Mutating a minibinder against a Rotaria 3CxxC-type domain

A tryptophan marked one end of the binding site on the target, a 3CxxC-type domain-containing protein from Rotaria. From there the site ran along a strand and across a neighbouring helix. A 93-residue minibinder paired its third strand with that target strand and laid its first helix alongside.

Target sequence: MPKSVNTKRLKLDKNQMFGGWLYGSYNTKGKFRCLKCLKYGIADNDATWSSTYTTILCRAYYGPDTDEYGQTWIGGWIQMKIFAHQCLNCDEYVTGELDDQKCQNFVNWLHRWIAHMFYGYPFRRLGYQGKTSDRHHLANRCEACEAGWCHYRGK

Starting binder: MEEEEEEGWKTVRFRIPGDITDEQLKKILLLAFRFLSELQKKHGPGKAILQIHLPRGKDVEIVFVFSSEDDSEEELLEELRELERLVEEELRR

Predicted structure:
């Protein structure tokens, strides 16, 4: 049973994520704002950027689960994290922010993914629905690329 | 809302009735995801995870696991209570 609510921080990388879990990732456009640079007087335009490779990693486990009283049931677990980009100016890792529509689009995707994983409904990978741009994407400053989960494939 | 702490990590759980509609679930997921984004913005990437537990025939559980090292717990607790209030409001609709 994945008492994956363990109090130790899960490291969501490939080597530690394969214990019976199924993985999915979702790329969307996000806006990044380095607060450290803003604190040190960097102009807002130089401390912000956007990327269509803002990656949200999800993993799911579906199967037997045991509660704290020893009773078993069939249950599902979904875990997620938002990957970061590294600021060009100060190397700080910055979490991307999604606008309201992008958040809603992700939640709609997640809901369909849950329906597929737990209830057997068909799932067609729809992916990111907007334009993607590989131009200027720096894989060595993308946490998801370093972790192997970014959809960017390099040129 | 249930809270626990272990080895510098804090876990907060929200229990939600298992009979909610799909539309209510989507709205609650939106609230939870937005809060995860705020946690990762405040604590840094890799310092927060959102977990959703969907057992059949039991209540849904939404769990945040995040770093508690030297953070402002009072501000975080206020934000968590606001999230709890928003979730409860959605459940009444």
């Amino acid at each position: 049973m994945p008492k994956s609510v363990n109090t130790k921080r899960l490291k969501l990388d490939k080597n530690q994520m394969f214990g019976g879990w199924l993985y999915g990732s979702y790329n969307t456009k996000g806006k990044f704002r380095c607060l450290k640079c803003l604190k040190y007087g960097i102009a807002d335009n130089d401390a912000t950027w956007s990327s269509t490779y803002t990656t949200i990693l999800c993993r799911a486990y579906y199967g037997p689960d045991t509660d704290e009283y020893g009773q078993t049931w069939i249950g599902g677990w979904i875990q997620m994290k938002i990957f970061a980009h590294q600021c060009l100016n100060c190397d700080e890792y910055v979490t991307g922010e999604l606008d309201d529509q992008k958040c809603q689009n992700f939640v709609n995707w997640l809901h369909r993914w849950i329906a597929h994983m737990f209830y057997g409904y068909p799932f067609r990978r729809l992916g990111y629905q907007g334009k993607t741009s590989d131009r200027h994407h720096l894989a060595n400053r993308c946490e998801a690329c370093e972790a192997g989960w970014c959809h960017y494939r390099g040129k | 809302m249930e809270e626990e702490e272990e080895e510098g990590w804090k876990t907060v759980r929200f229990r939600i009735p298992g009979d909610i509609t799909d539309e209510q679930l989507k709205k609650i997921l939106l609230l939870a995801f937005r809060f995860l984004s705020e946690l990762q913005k405040k604590h840094g990437p890799g310092k927060a995870i959102l977990q959703i537990h969907l057992p059949r025939g039991k209540d849904v559980e939404i769990v945040f696991v995040f770093s508690s090292e030297d953070d402002s717990e009072e501000e975080l607790l206020e934000e968590l209570r606001e999230l709890e209030r928003l979730v409860e409001e959605e459940l009444r609709r």

All structures and outcomes here came from predictions of the interface, and no affinity was measured. Each mutant was made from, and compared with, the current lead, meaning the best design so far. Mutated residues always belong to the binder.

The first mutant combined Q40E, L50F and I52F. Gln40, Leu50 and Ile52 had hydrogen-bonded to the target backbone at Ile82, Met80 and Ile78, respectively. Predicted affinity fell. Glu40 bonded to target Thr95 instead, and Phe52 kept its backbone bond while Phe50 lost its own, suggesting disturbed strand pairing.

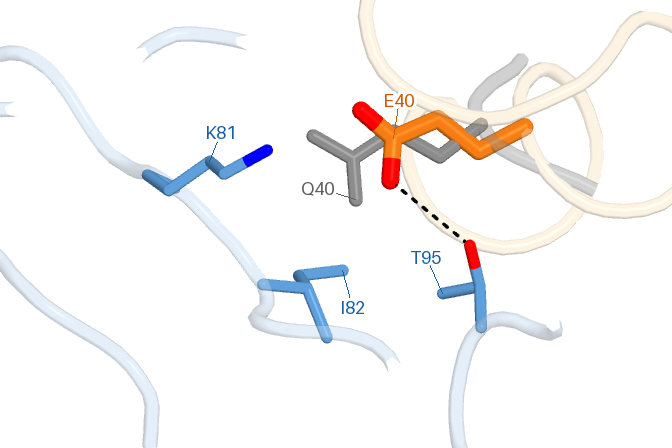
Q40E near target Ile82 and Thr95, with the old side chain gray, the new one orange and target residues blue. Here and below, any dashes link polar atoms that lie close in one sampled model; the discussion ignores those that don't recur across predictions.

E7Y and P45Y altered two loop residues: Glu7 had grazed target Lys8, and Pro45 had rested on target Ala84 and Tyr93. This mutant ranked worse. Tyr7 found no stable partner, while Tyr45 kept the proline's contacts and bonded to target Glu143. Packing lost elsewhere, on target Val5, Thr7 and Ile82, may have outweighed that gain.

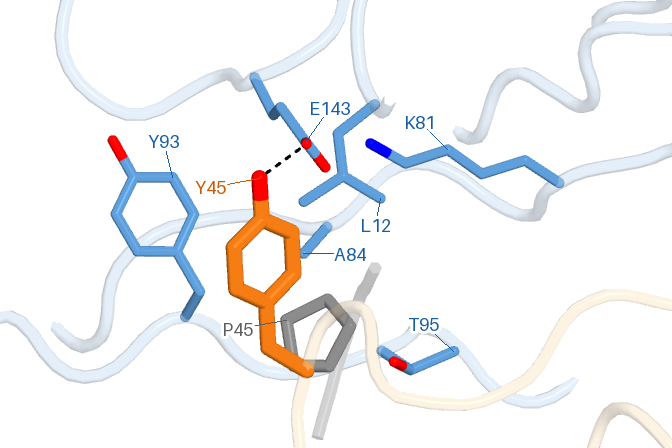
P45Y beside target Ala84, Tyr93 and Glu143.

Next came K41I, G44R and G46R. Lys41, on the helix, had formed a salt bridge with target Glu97, while the loop glycines made little or no contact. The mutant was predicted to bind better and became the current lead. Ile41 lay against target Thr95 and Glu97, Arg44 formed a salt bridge with target Glu92, and Arg46 had no settled partner. Either the new packing or the new charge pair could have been responsible.

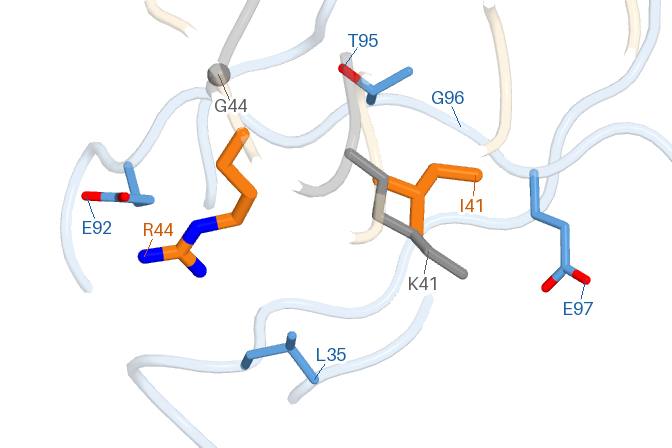
K41I and G44R with target Glu92, Thr95 and Glu97.

F33M, L36M and I41F all fell on the helix. Phe33 had sat in a hydrophobic pocket of target Ile56, Ile82, Leu98, Cys103 and Phe106, with Leu36 on target Ile82 and Ile41 on target Thr95 and Glu97. Predicted affinity fell sharply. Met33 reached only Ile82 and Phe106 in the pocket, Met36 made scant contact, and Phe41 met target Arg33 and Glu97. A poorly filled pocket was a plausible cause.

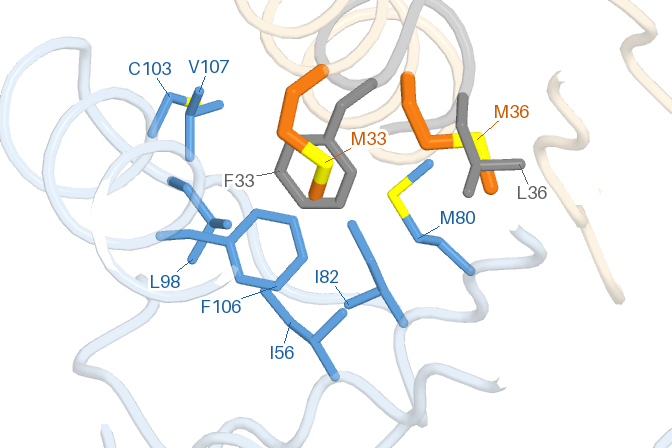
F33M and L36M among target Ile56, Met80, Ile82 and Phe106.

F33A and R44L replaced the ring in that pocket and the arginine paired with target Glu92. The result ranked far worse. The binder shifted, Ala33 touched only target Phe106, and the salt bridge was gone. Alanine's lone methyl group probably left much of the pocket empty.

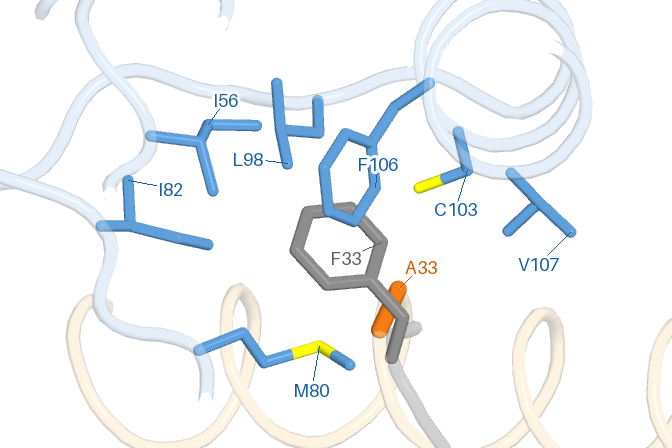
F33A facing target Ile56, Ile82, Leu98 and Phe106.

L50I was paired with K58V. Leu50 had bonded to the backbone of target Met80, and Lys58, in a loop, had lain on target Trp73 while forming a salt bridge with target Asp67. The pair was predicted to weaken binding greatly. In an altered pose, Val58 lost both partners, and backbone bonds to target Met80 and Ile74 disappeared, so the strand pairing seemed to fray at both ends.

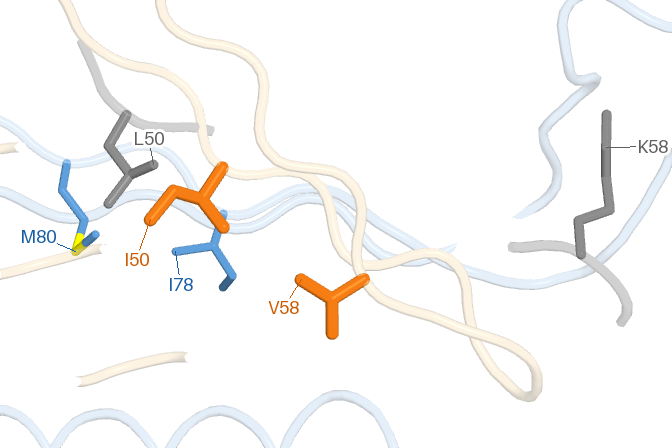
L50I and K58V, with the old binder laid onto the new pose and target Ile78 and Met80 drawn.

Another mutant carried R13T, L50M and I52L. Arg13 had no regular contact, whereas Leu50 and Ile52 paired with target Met80 and Ile78. It ranked about the same, and the current lead stayed. Both backbone bonds survived, and Leu52 added packing against those two target residues. Flexible aliphatic side chains appeared to be tolerated here, though extra contacts brought no clear benefit.

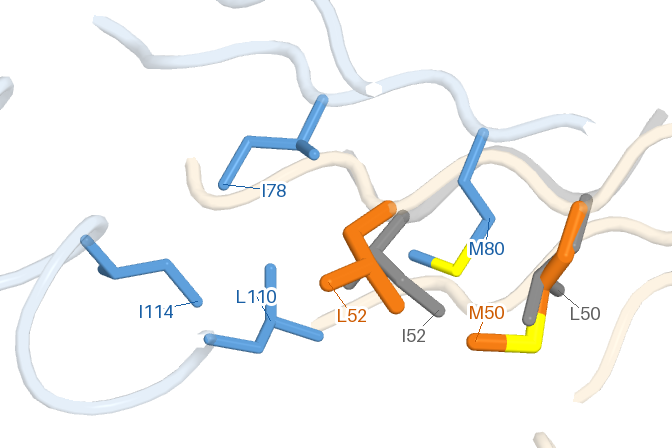
I52L and L50M near target Ile78, Met80, Leu110 and Ile114.

L50Y and Q51M changed neighbours on the strand: Leu50, opposite target Met80, and Gln51, which touched target Trp77 and hydrogen-bonded to target Gln79. Together they were expected to hurt. Both new side chains still packed, but the hydrogen bond at each position was lost. Methionine lacks glutamine's amide, and tyrosine, like phenylalanine earlier, may have fitted position 50 awkwardly.

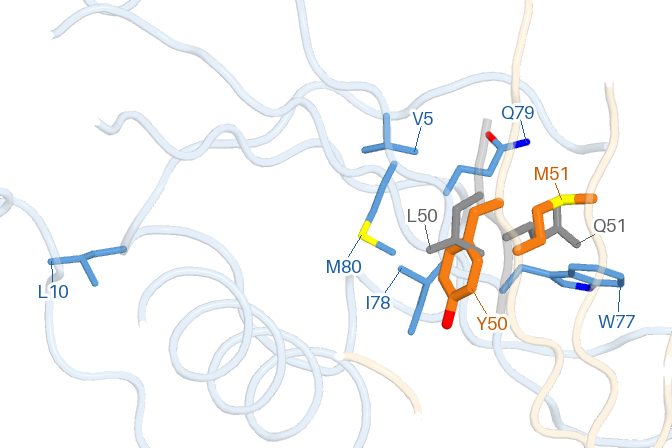
Q51M and L50Y across from target Trp77, Gln79 and Met80.

Q40S and P55V followed. In the current lead, Gln40 bonded to target Thr95 and the Ile82 backbone, while Pro55 only skimmed target Ile74 through Gly76. Predicted affinity rose, and both mutations were carried forward. Ser40 made a backbone hydrogen bond to target Thr95, and Val55 settled on target Trp73. Binder Arg44 lost its salt bridge, but binder Arg46 now engaged target Lys81, Tyr93 and Glu143. Valine suits a strand better than proline does, which may have helped, as may the rearranged loop contacts.

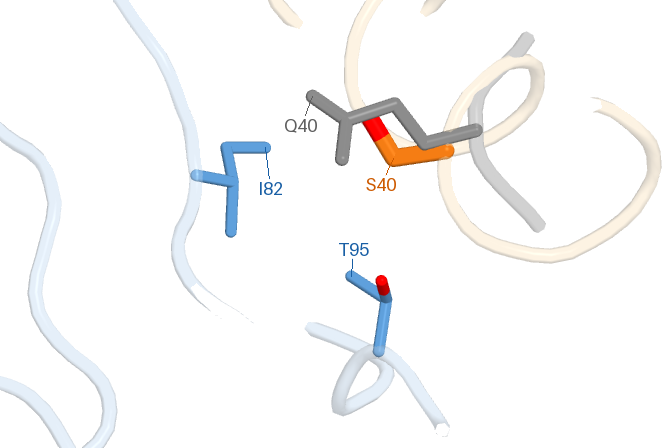
Q40S next to target Ile82 and Thr95.

F33K and L54R put positive charges in place of Phe33, in the pocket, and Leu54, whose backbone paired with target Gly76. The mutant ranked far worse. It could not be placed reliably on the target, so its contacts were unknown. Burying a charge among hydrophobic side chains is costly and may have contributed.

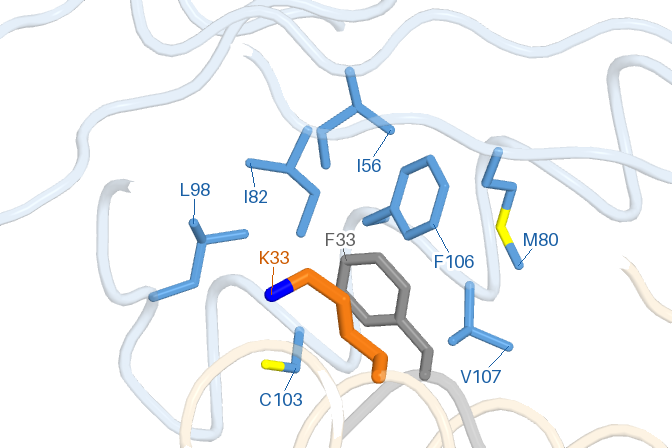
F33K with target Ile56, Ile82, Leu98 and Phe106.

F33Y and R46E changed the pocket ring and the loop arginine, which had a backbone bond to target Lys81, contact with target Tyr93 and a salt bridge to target Glu143. A large fall in predicted affinity followed. Tyr33 touched the same pocket residues, but Glu46 held on to nothing. Likely causes were a buried hydroxyl and repulsion between Glu46 and target Glu143.

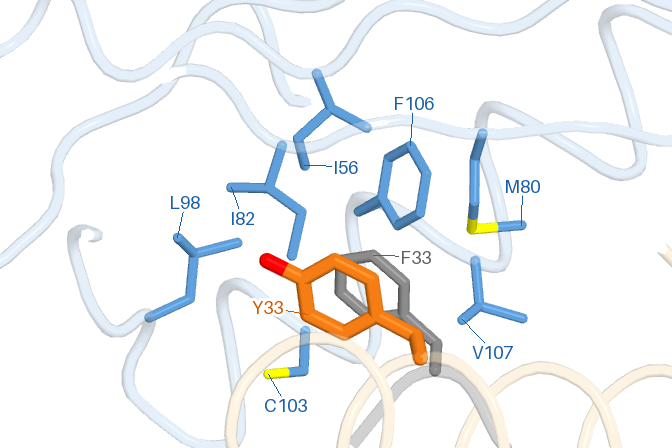
F33Y among target Ile56, Ile82, Cys103 and Phe106.

E6V, R46A and V65A came together. Glu6 had brushed target Thr7, Arg46 had reached target Lys81, Tyr93 and Glu143, and Val65, on the fourth strand, had met target Leu10. This design was predicted to bind worse. Val6 gained packing on target Thr7, but both alanines seemed too short to maintain the old contacts.

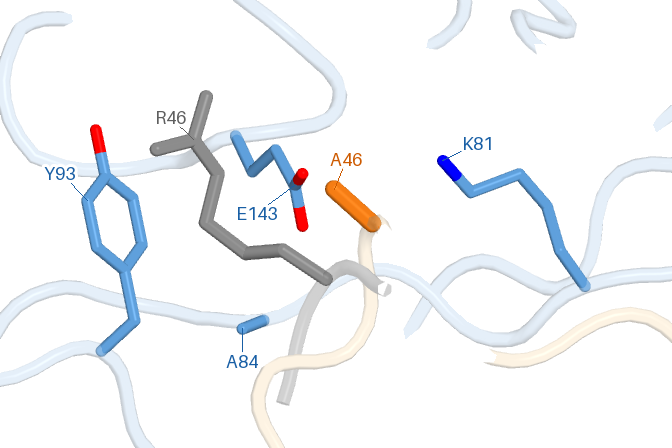
R46A near target Lys81, Tyr93 and Glu143.

R34Y, R46V and V55M replaced the arginines paired with target Asp100 and Glu143, along with the valine on target Trp73. The combination was expected to hurt badly. The binder moved, with Tyr34 against target Asp100 and Cys103, Met55 against target Asp67 and Trp73, and Val46 disengaged. Losing those salt bridges probably mattered, even though binder Arg44 regained its own.

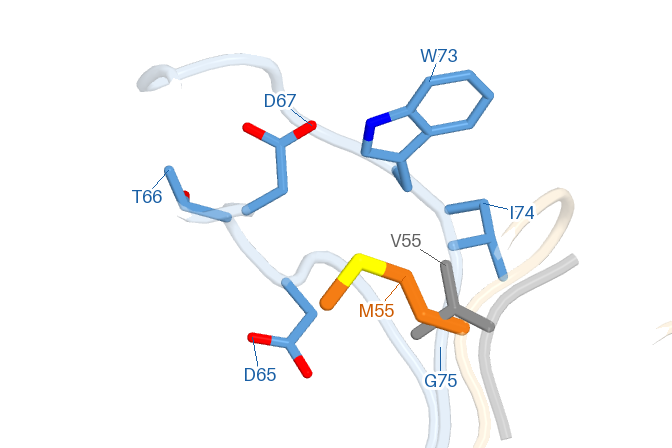
V55M beside target Asp67 and Trp73.

The next mutations were R46M, H53Y and V65I. Arg46 had paired with target Glu143, His53 had bonded to target Asp65 while leaning on target Trp77, and Val65 had touched target Leu10. The mutant ranked worse. Tyr53 preserved the histidine's contacts and Ile65 switched to target Val5, but Met46 made no lasting contact, which pointed to the loop as a likely source of the loss.

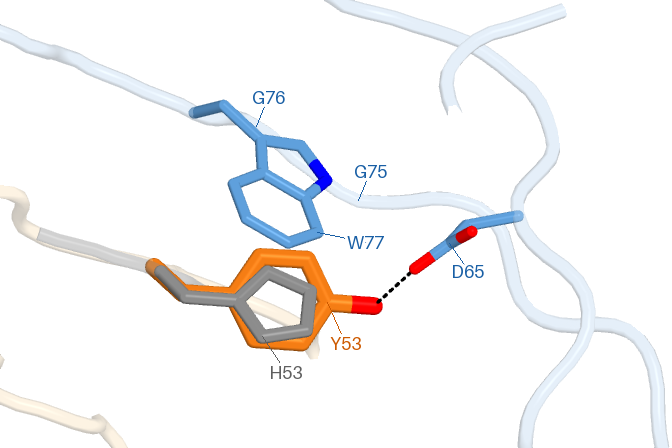
H53Y with target Asp65 and Trp77.

I52V, H53L and K58V affected the partners of target Ile78, of target Asp65 and Trp77, and of target Asp67 and Trp73, respectively. They were predicted to weaken binding. Val52 kept its backbone bond and Leu53 lay on target Pro2 and Trp77, but the links to both aspartates vanished, as did a backbone bond to target Ile74. Nonpolar side chains probably suited this acidic patch poorly.

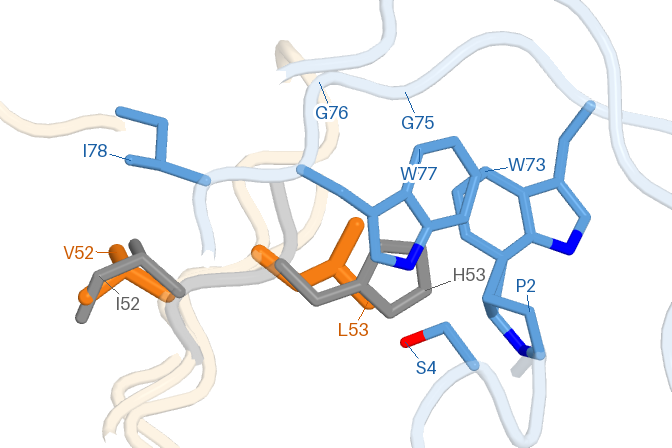
H53L and I52V near target Pro2, Trp77 and Ile78.

W9F and K58M changed Trp9, by now in only glancing contact with target Thr7, and Lys58, the partner of target Asp67 and Trp73. Predicted affinity fell. Phe9 had no consistent contact, and Met58 touched target Asp67 without a charge to offer it, hinting that length alone could not replace lysine. Binder Arg46 also lost its salt bridge, while binder Arg44 recovered one.

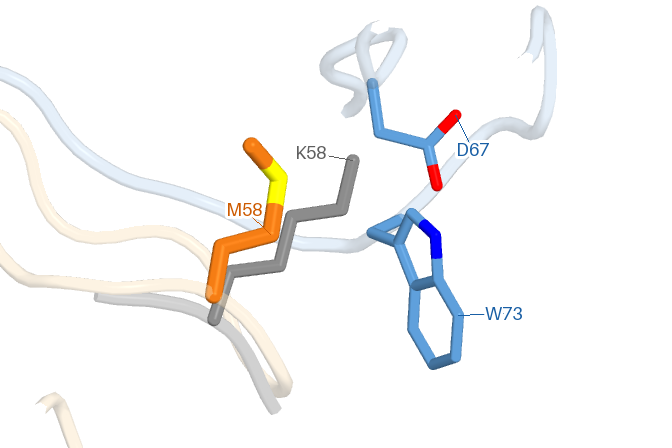
K58M beside target Asp67 and Trp73.

F33Y was then combined with H53Y, replacing the pocket phenylalanine and the histidine on target Asp65 and Trp77. The mutant was predicted to bind far worse. Both tyrosines kept the old partners, so their contacts did not explain the drop, but the pose changed and packing on target Tyr93 and Gly96 was lost. Since both F33Y mutants ranked far worse, the hydroxyl at position 33 was the main suspect, although it was never tested alone.

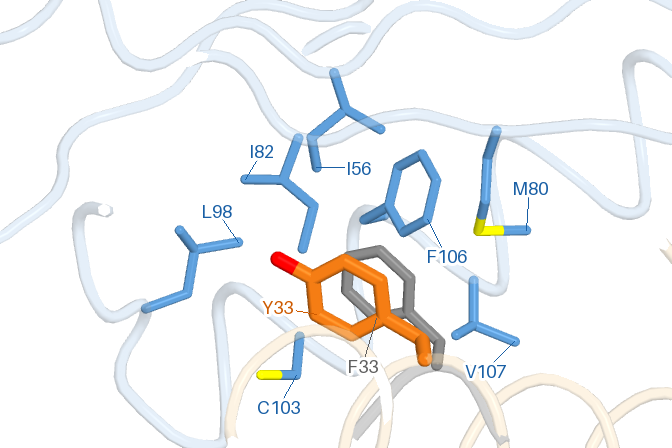
F33Y with target Ile56, Leu98, Cys103 and Phe106.

R46L, Q51L and H53W replaced the residues that made polar bonds to target Glu143, Gln79 and Asp65. This mutant ranked far worse. Leu46 lost touch with the target, while Leu51 and Trp53 packed against their old neighbours without hydrogen bonds. Hydrophobic contact apparently could not stand in for those polar interactions.

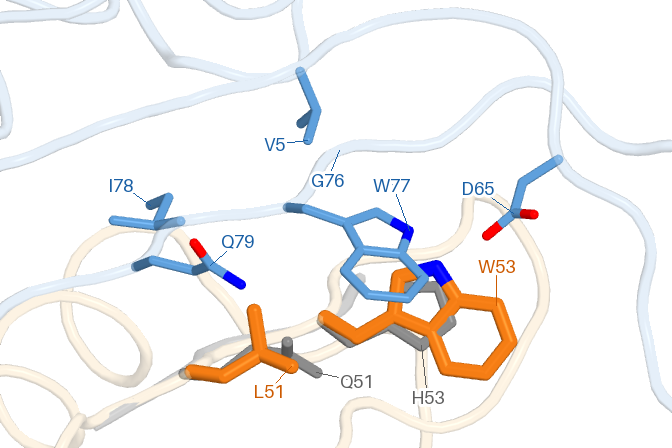
Q51L and H53W facing target Asp65, Trp77 and Gln79.

The best design overall carried Q40S, K41I, G44R, G46R and P55V. It ranked better than the starting binder, and its interface was predicted with confidence.

Final binder: MEEEEEEGWKTVRFRIPGDITDEQLKKILLLAFRFLSELSIKHRPRKAILQIHLVRGKDVEIVFVFSSEDDSEEELLEELRELERLVEEELRR

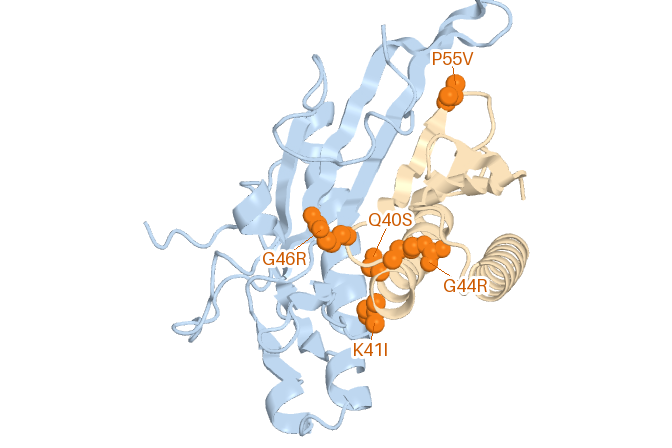
The final complex, with the target pale blue, the binder pale orange and side chains that differ from the start as orange spheres.

The predictions favored a binder that combined a hydrophobic helix face with unbroken strand pairing. On the helix, they preferred phenylalanine at position 33, flanked by Leu30 and Leu36, with Arg34 paired to target Asp100. Every mutant with a smaller, more flexible, charged or hydroxyl-bearing residue at 33 ranked far worse, though each carried other mutations too. Ser40 and Ile41, near target Thr95, and Val55, on target Trp73, belonged to favored combinations, but their separate contributions remained unknown.

Along the strand and the loop after it, binder positions 50, 52, 54 and 56 supplied the backbone bonds. Leucine or methionine at 50 preserved the pairing, whereas aromatic residues and isoleucine were accompanied by a lost bond. Around this core, the predictions favored matched polar partners: Gln51 for target Gln79, a hydrogen-bonding ring such as His53 for target Asp65, Lys58 for target Asp67, and Arg46 for target Glu143. They argued against trading these for hydrophobic side chains, or placing an acid opposite the target's own.